# Worked Problems at a Strand-and-Helix Interface

The target is a PhnB-like domain-containing protein from Bacteria, and the chain used here may be one domain of it. The binder is a minibinder of 93 residues. The structures are computed models, and the binding outcomes are likewise estimates from predicted interface scores; none has been measured.

Target sequence: MTIKTTTHLNFRNQARDALDFYHSVFGGEPVLVSYKDAGAVQNPDEADQIMWGQVASDAGFSIMAYDVPSRLSYAPGEIPVFVSVRGDSADEISGYWDNCPKARP

Starting design: SKSNKKFNLKIILRLPYILKKGKIPLGLTLEWKDKNKEYTIEEVKKIIKDFVKRIEEKGFEASKLIIRTEDGKEKEFKLKEDAEEAIKWLEKQ

Predicted complex (target, then binder):
């Protein structure tokens, strides 16, 4: 294998919540770098937004995300993406399901 | 006998998750399939019951069960809505 891929999802002021969700389901070590952390703040209102973040687990789950800054257009549509996790262990997949939060009422 | 027949399974669980700051831009599909693992009819029935309970506890929809017989028939069921239909279908195989 000569290359690896990791999906990078784009949000507007939601990347932290998305990464927290994936971390709650898959575990691992989250990395969250805000625009402030990176010294890359252009709009003070966005300083705490995520310039880059990742959730990666020992089982091989990996996803990246960031918050598109307000100077760039962002038009994701209604349901832009589903992340599919496929496995052959019933115990492992059931465990991820059990970690998921309840659907909103 | 019917108790000696074996089946393969695929289960697809879909979670539309609403982020607290907006509409849903985030979806998750969990899929379990083991092409080499065979289940008896009683094991399949238990798996159906267990997963229906798990789905009901979360309040989610749109989950699928796909059952394959030894002779290559394959049938898809909506796991929550069609659980009784799936069990009846199994008993005919």
């Amino acid at each position: 294998m000569t290359i690896k891929t990791t999906t990078h999802l784009n949000f507007r002021n939601q990347a932290r919540d998305a990464l927290d969700f994936y971390h709650s389901v898959f575990g691992g070590e989250p990395v969250l770098v805000s625009y402030k952390d990176a010294g890359a703040v252009q709009n003070p209102d966005e300083a705490d937004q995520i310039m880059w973040g990742q959730v990666a687990s020992d089982a091989g789950f990996s996803i990246m995300a960031y918050d598109v800054p307000s100077r760039l257009s962002y038009a994701p549509g209604e349901i832009p993406v589903f992340v599919s996790v496929r496995g052959d262990s019933a115990d492992e997949i059931s465990g991820y399901w059990d970690n998921c939060p309840k659907a909103r009422p | 006998s019917k108790s000696n027949k074996k089946f393969n399974l695929k289960i697809i669980l879909r979670l539309p998750y609403i982020l607290k700051k907006g509409k849903i831009p985030l979806g998750l599909t969990l899929e379990w399939k083991d092409k080499n693992k065979e289940y008896t009819i009683e094991e399949v029935k238990k798996i159906i019951k267990d997963f229906v309970k798990r789905i009901e506890e979360k309040g989610f929809e749109a989950s699928k069960l796909i059952i394959r017989t030894e002779d290559g028939k394959e049938k898809e069921f909506k796991l929550k809505e069609d659980a009784e239909e799936a069990i009846k279908w199994l008993e005919k195989q």

In the starting model, the binder's strand 2 pairs with a target strand: G27, T29, E31 and K33 share backbone hydrogen bonds with the target's V83, V85 and G87. Between them, the binder's L28 and L30 face the target's F21, F26, V85, Y96 and W97, while its W32 covers D88, S89, A90 and I93. The loop before this strand sets L19 and L26 near the target's F11, A18 and F21. On helix 1, R54 forms a salt bridge with the target's D98, and K58 holds the backbone of D98 and C100.

Each problem makes its edits in the working design, the best-scoring one so far. Try to guess the outcome before reading the answer.

## The first strand and the loop after it

What does L19F + K33D + D34N do, with one edit in the loop and two at the far end of strand 2?

Prediction: The variant scores level with the working design, which stays as it is. L19 touches the target's F11, Q14, D17 and A18; F19 touches only F21. D33 keeps the backbone bond to the target's G87, and N34 adds a hydrogen bond to the backbone of D88. The likely reading is that this gain offsets the contacts lost at 19.

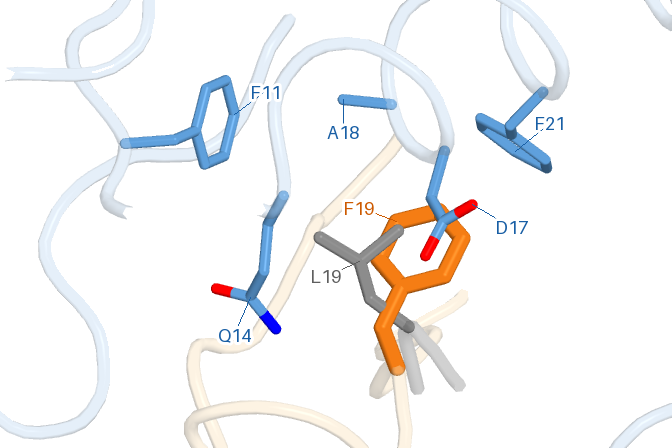
L19F, with the old side chain in gray, the new one in orange and the target's F11, Q14, D17, A18 and F21 in blue. The close-ups each come from a single predicted structure, whose polar contacts are dashed; a bond that most other predictions lack is treated as absent in the text.

How does Y17M + K21N + L28W fare, with two loop edits and one in the middle of strand 2?

Prediction: It scores below the working design, so none of the edits is kept. M17 swaps the target's P101 for A18 and Y22 while keeping F21, and N21 gains a hydrogen bond to D17. W28 keeps F21 but trades F26 for V83 and C100. Nearby, the binder's L26 loses F21 and Y22. Tryptophan's bulk may be pushing neighbors aside, though the three edits are not separated.

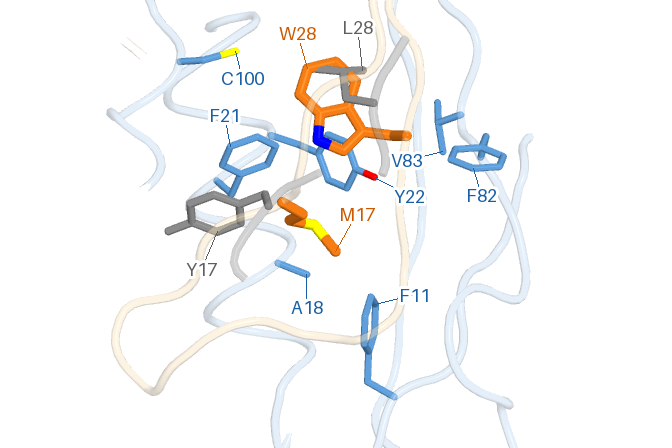
L28W and Y17M beside the target's F11, A18, F21, Y22, F82, V83 and C100.

What if strand 1 and the loop change together, as L15R + L26V?

Prediction: This variant also scores below the working design, which is unchanged. R15 still touches the target's F21 and even adds W97 and a backbone pairing with V83. V26, however, gives up A18, F21 and Y22 for W97, and the binder's W32 loses D88. One inference is that a charged side chain suits the greasy surroundings of position 15 poorly, despite its added contacts.

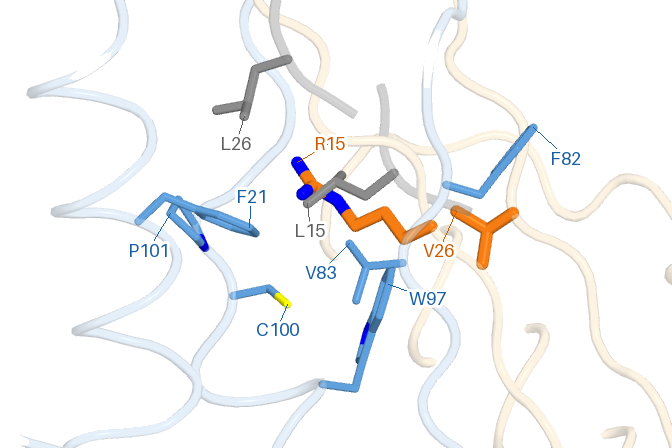
L15R and L26V near the target's F21, F82, V83, W97, C100 and P101, with the old binder laid onto the new pose.

Can L26I + K58S, a loop edit and a helix 1 edit, improve matters?

Prediction: No, the score falls below that of the working design, and both edits are dropped. I26 exchanges the target's F21 for F11 and keeps A18 and Y22. S58 keeps only its backbone pairing with A103; the contacts with W97 and D98 and the hydrogen bonds to the backbone of D98 and C100 are gone. Serine is probably too short to replace lysine here, but the pair leaves the cause open.

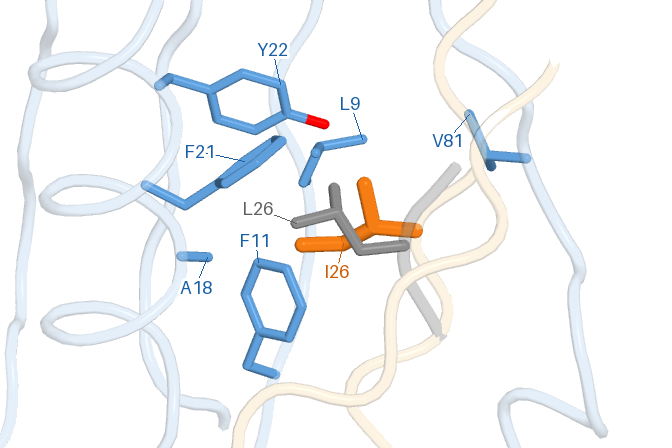
L26I among the target's L9, F11, A18, F21, Y22 and V81.

And R14Y + Y17V, one edit in strand 1 and one in the loop beyond it?

Prediction: The variant scores below the working design, which carries on without it. Y14 only grazes the target's F82, which R14 covers well. V17 still meets F21 but loses P101, and the binder's L15 loses F21. Valine's smaller side chain may simply cover less, though R14Y could contribute as much.

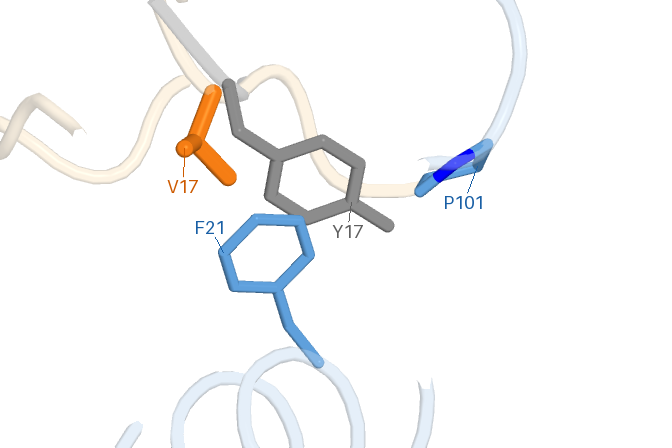
Y17V next to the target's F21 and P101.

## The outer end of strand 2

What follows from K33D + V44A, the first in strand 2 and the second in helix 1?

Prediction: The variant scores above the working design, and both edits are carried forward. The contacts do not say why. D33 makes the same backbone bond to the target's G87 as K33, and neither V44 nor A44 has a steady target contact. Which edit matters is unknown.

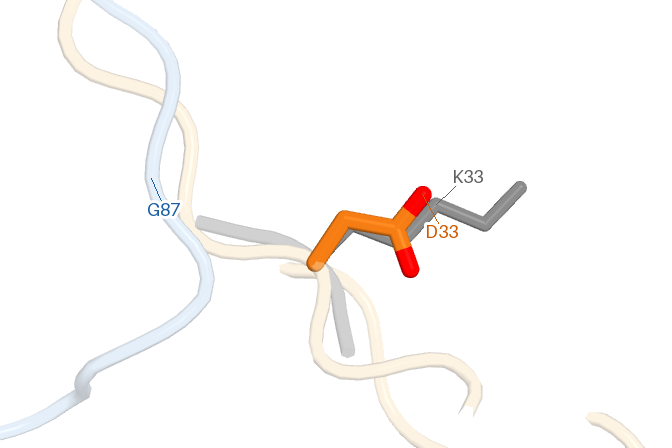
K33D and the target's G87.

With those two edits in place, what does L15I + Y17R do?

Prediction: It scores below the working design, and neither edit stays. I15 touches the target's C100 where L15 meets F21. Position 17 has no steady target contact before or after, and the binder's D34 loses its contact with D88. Isoleucine is as greasy as leucine but shaped differently, which may cost it the aromatic neighbor.

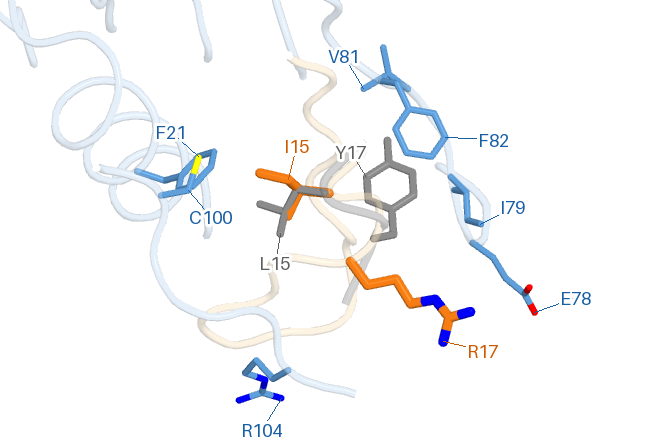
Y17R and L15I with the target's F21, E78, I79, V81, F82, C100 and R104.

How does L19F + W32F + D33Y compare, with a loop edit and two neighbors in strand 2?

Prediction: This one scores above the working design, and all three edits are carried forward. F32 loses W32's hydrogen bond to the backbone of the target's D88 but still covers D88, S89, A90 and I93. Y33 keeps the backbone bond to G87, while F19 just grazes R104. Elsewhere, the binder's F51 gains A90 and I18 gains F21. Plausibly, an aromatic ring is what position 32 needs most, but the edits arrive together.

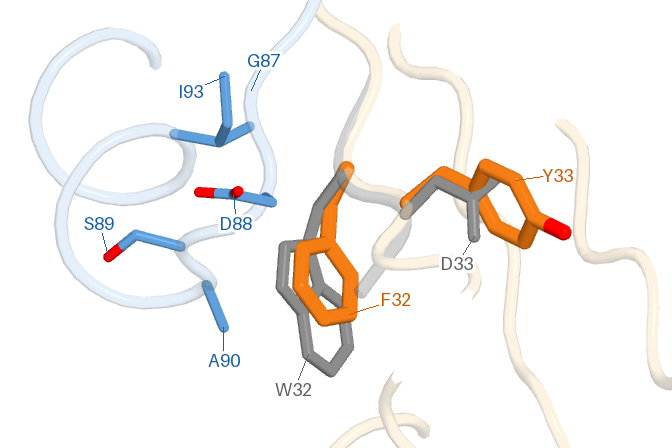
W32F and D33Y by the target's G87, D88, S89, A90 and I93.

What about K21Y + F51V, in the loop and in helix 1?

Prediction: The variant scores far below the working design, which is kept. Y21 loses K21's contact with the target's D17. V51 leaves A90 and S94 and only skims W97, while the binder's F32 loses D88 and S89. Valine is much smaller than phenylalanine, so it may leave this patch uncovered, though K21Y is not ruled out.

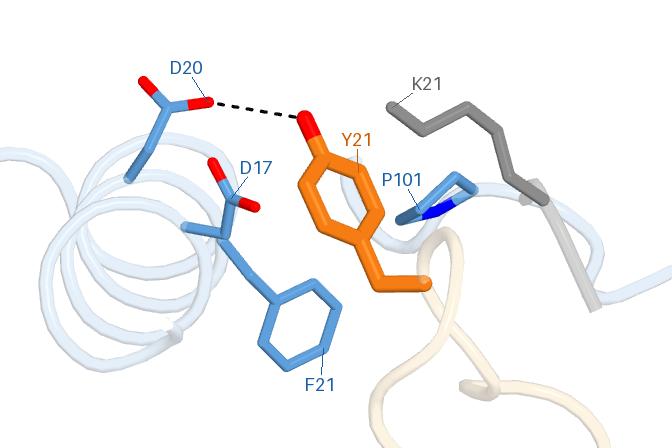
K21Y near the target's D17, D20, F21 and P101, with the old binder laid onto the new pose.

## The middle of strand 2 and its neighbors

Can the interface take L28R + F32L + K58R, two strand 2 edits and one in helix 1?

Prediction: It scores far below the working design, and nothing is carried forward. The model cannot place this binder with confidence, so its new contacts cannot be read. In the working design, L28 sits against the target's F21, F26 and V83, F32 covers D88 through I93, and K58 grips the stretch from W97 to A103. A likely contributor is arginine's charge among greasy side chains at 28.

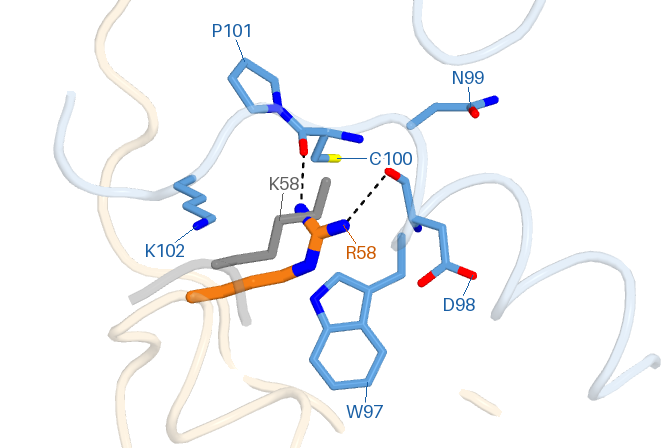
K58R with the target's W97, D98, N99, C100, P101 and K102.

What does I24P + T29H do, in the loop and in strand 2?

Prediction: The variant scores level with the working design, which stays unchanged. P24 widens I24's contact with the target's D17 to include F11, Q14 and A18. H29 keeps the backbone bonds to V83 and V85, still touches S84 and adds F82. Against that, the binder's P25 loses P80, G27 loses its pairing with V81 and R54 loses W97. Gains and losses seem to cancel.

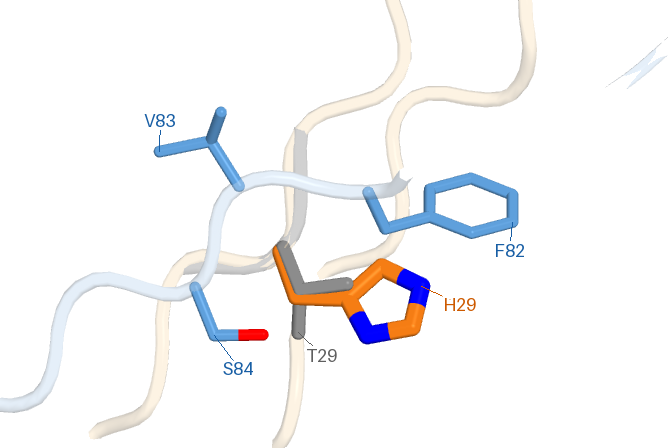
T29H alongside the target's F82, V83 and S84.

Does more aromatic surface help, in I18Y + L30W + E31Y?

Prediction: The score drops far below that of the working design, so all three edits are left out. Y18 leaves the target's F21 and P101 for R104. W30 loses F26 but adds V25, I93 and C100, and Y31 loses the backbone bond to G87. Contact at position 30 grows while the score falls, so the larger ring may strain a space that suits leucine. The other edits could share the blame.

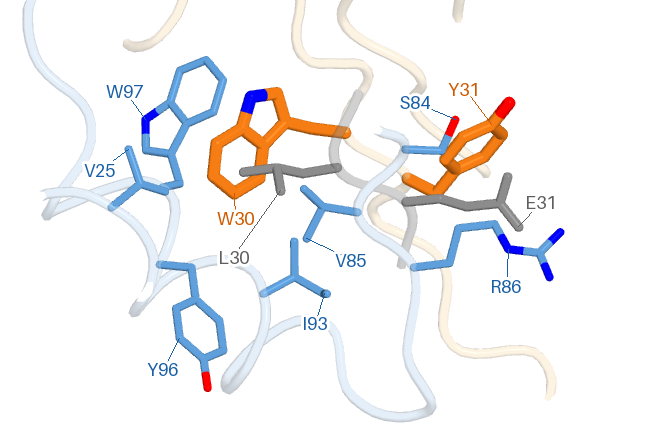
L30W and E31Y around the target's V25, S84, V85, R86, I93, Y96 and W97.

How does L28R + E31Q + F60V do, with two edits in strand 2 and one in the loop after helix 1?

Prediction: It scores far below the working design, which stands. R28 loses the target's F21, F26 and V83 and lies against F82 instead. Q31 keeps E31's listed contacts, including both backbone bonds, and V60 keeps W97 but loses K102 and A103. The simplest inference is again that a charge at 28 does not suit this greasy pocket.

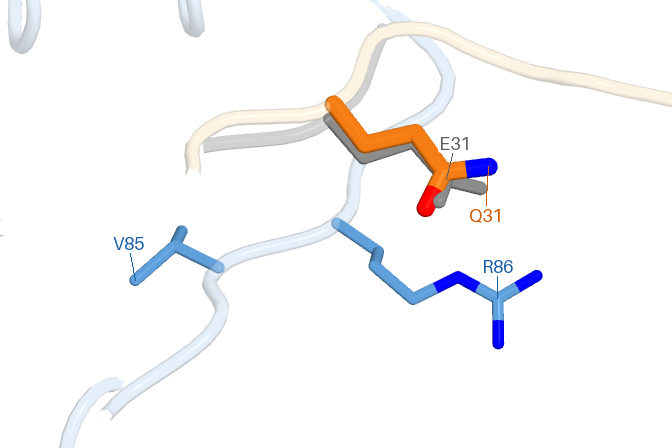
E31Q facing the target's V85 and R86.

## Around W97 and helix 1

What happens with L13P + I55M, in strand 1 and helix 1?

Prediction: The variant scores far below the working design, and neither edit is adopted. P13 still touches the target's W97, as L13 does, while M55 only skims it. Farther off, the binder's L15 loses C100, E31 loses its bond to G87 and F32 loses D88. Proline has no backbone N–H and often disrupts strands, which could explain such scattered losses.

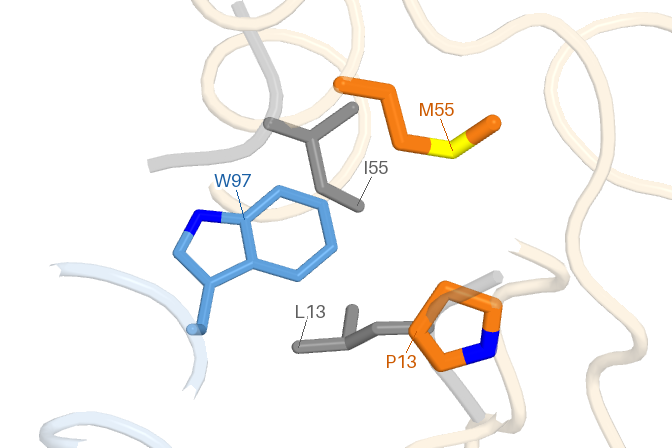
L13P and I55M at the target's W97.

And F32L + I55Y, in strand 2 and helix 1?

Prediction: This variant scores below the working design, so F32 and I55 remain. L32 keeps the target's I93 and adds S94 but gives up D88, S89 and A90. Y55 still meets W97. The binder's E31 and Y33 both lose their backbone bonds to G87. Leucine is smaller than phenylalanine and has no ring, so it probably covers this patch less well.

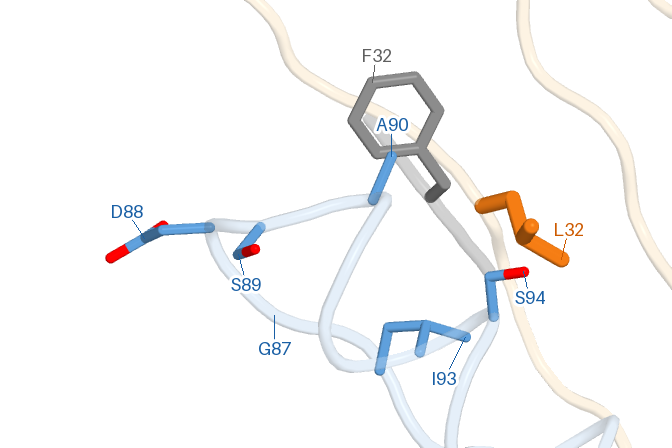
F32L over the target's G87, D88, S89, A90, I93 and S94.

What if L30Y + K58R reshapes strand 2 and helix 1 at once?

Prediction: The result scores far below the working design, which is retained. Y30 loses the target's F26 but gains I93 and a hydrogen bond to the backbone of Y96. R58 bonds to the backbone of W97 and C100, yet loses its bond to D98's backbone, its pairing with A103 and its packing against W97, D98 and K102. Arginine keeps lysine's charge, so charge alone seems not to be enough at 58.

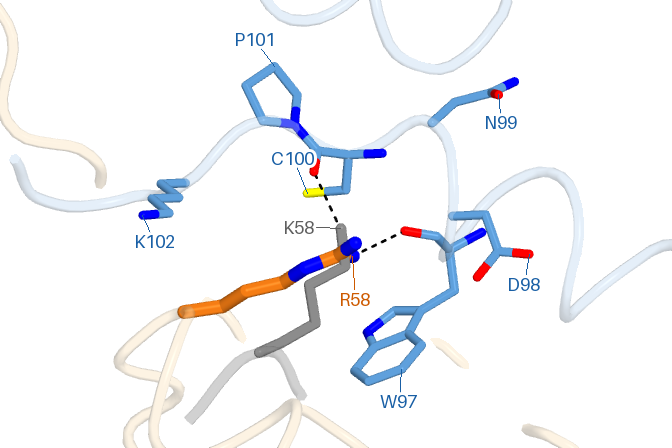
K58R near the target's W97, D98, N99, C100, P101 and K102.

How does L28K + Y33Q + R54V fare, with two edits in strand 2 and one in helix 1?

Prediction: It scores far below the working design, and no edit is kept. The placement is too uncertain for new contacts to be read. What is at stake is L28's packing against the target's F21, F26 and V83, Y33's backbone bond to G87, and R54's salt bridge with D98. Lysine's charge in greasy surroundings is one likely cause among the three edits.

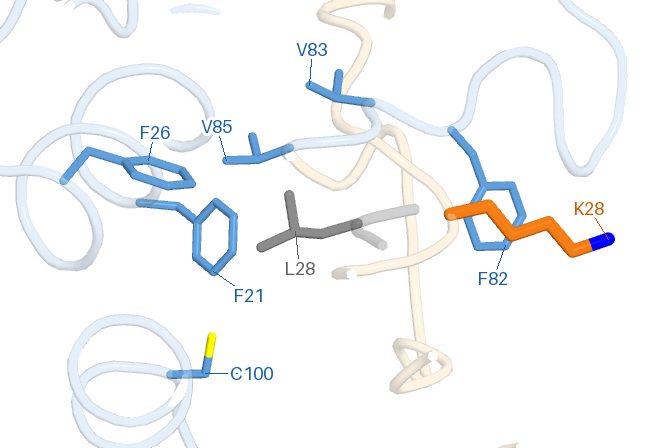
L28K by the target's F21, F26, F82, V83, V85 and C100, with the variant laid onto the earlier design's pose.

## The corner at D88

What does D34N + K80P do, at the end of strand 2 and in a distant loop?

Prediction: The variant scores above the working design, and both edits are carried forward. N34 still touches the target's D88 but no longer sets one negative charge beside another, which may ease the fit. Position 80 has no steady target contact before or after, so any effect of K80P is not visible in the contacts.

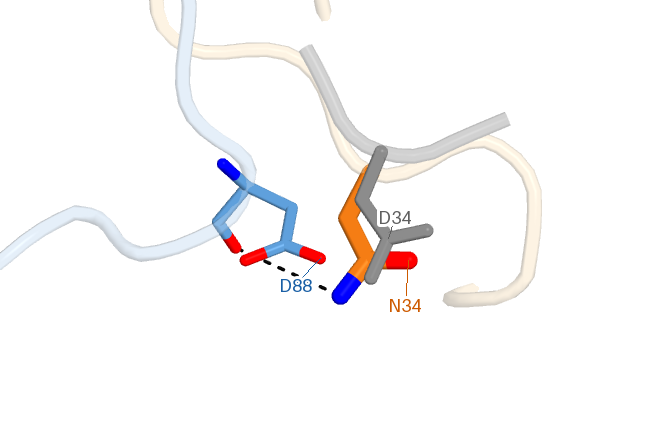
D34N and the target's D88.

Finally, how does F32E + I55S do, in strand 2 and helix 1?

Prediction: It scores far below the working design, which is unchanged. E32 keeps only the target's A90, losing D88, S89 and I93. S55 loses the light touch I55 has on W97, and the binder's F51 loses A90 and S94. Putting a negative charge near the acidic D88 is a plausible reason, though I55S also takes away greasy surface.

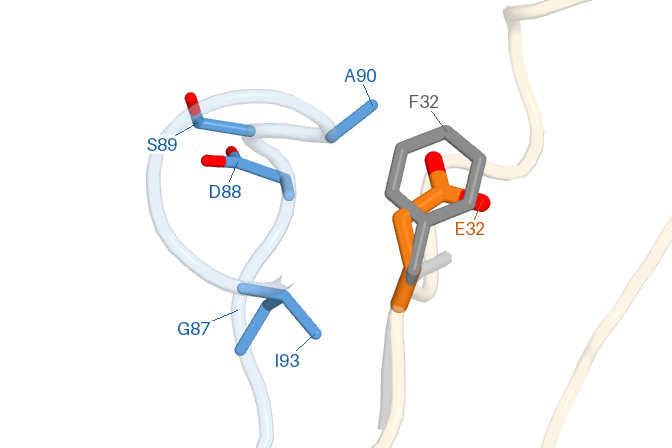
F32E with the target's G87, D88, S89, A90 and I93.

The working design is now the overall best, predicted to score far above the start. It carries L19F, W32F, K33Y, D34N, V44A and K80P.

Final design: SKSNKKFNLKIILRLPYIFKKGKIPLGLTLEFYNKNKEYTIEEAKKIIKDFVKRIEEKGFEASKLIIRTEDGKEKEFKLPEDAEEAIKWLEKQ

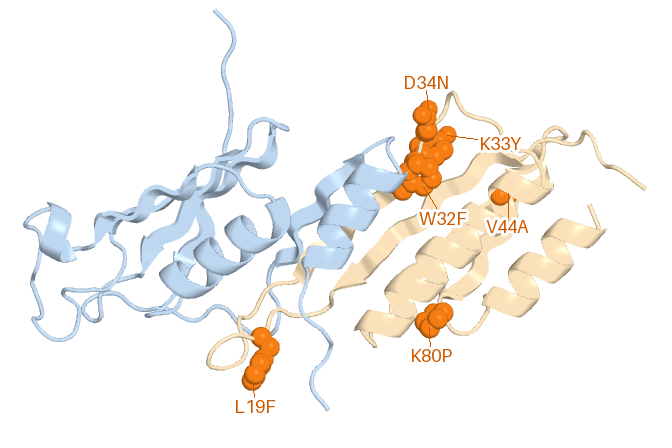
The whole final complex, with the target in pale blue, the binder in pale orange and the side chains that differ from the start as orange spheres.

## What this target wants from a binder

The predictions favor a strand that pairs with the target's V81 to G87 and presents greasy side chains to its core. Leucine is favored at 28, against F21, F26 and V83: tryptophan scores lower there, and arginine and lysine far lower, always alongside other edits. Leucine also looks best at 30, where tryptophan and tyrosine add some contacts yet appear only in variants that score far lower. At 15 and 26, every replacement for leucine comes with a lower score.

Position 32 favors an aromatic ring over the target's D88 to I93; leucine and glutamate both come with losses. Position 33 is more forgiving, since lysine, aspartate and tyrosine all keep the backbone bond to G87. Beside D88, a neutral asparagine at 34 looks preferable to aspartate, though its gain comes together with K80P.

On helix 1, the predictions favor keeping phenylalanine at 51, arginine at 54 near D98, and lysine at 58, where serine and arginine both fall short in combined variants. They advise against charge in the greasy pocket, added negative charge near D88 and proline in strand 1. They also warn against counting contacts alone, because several variants gain some and still score lower.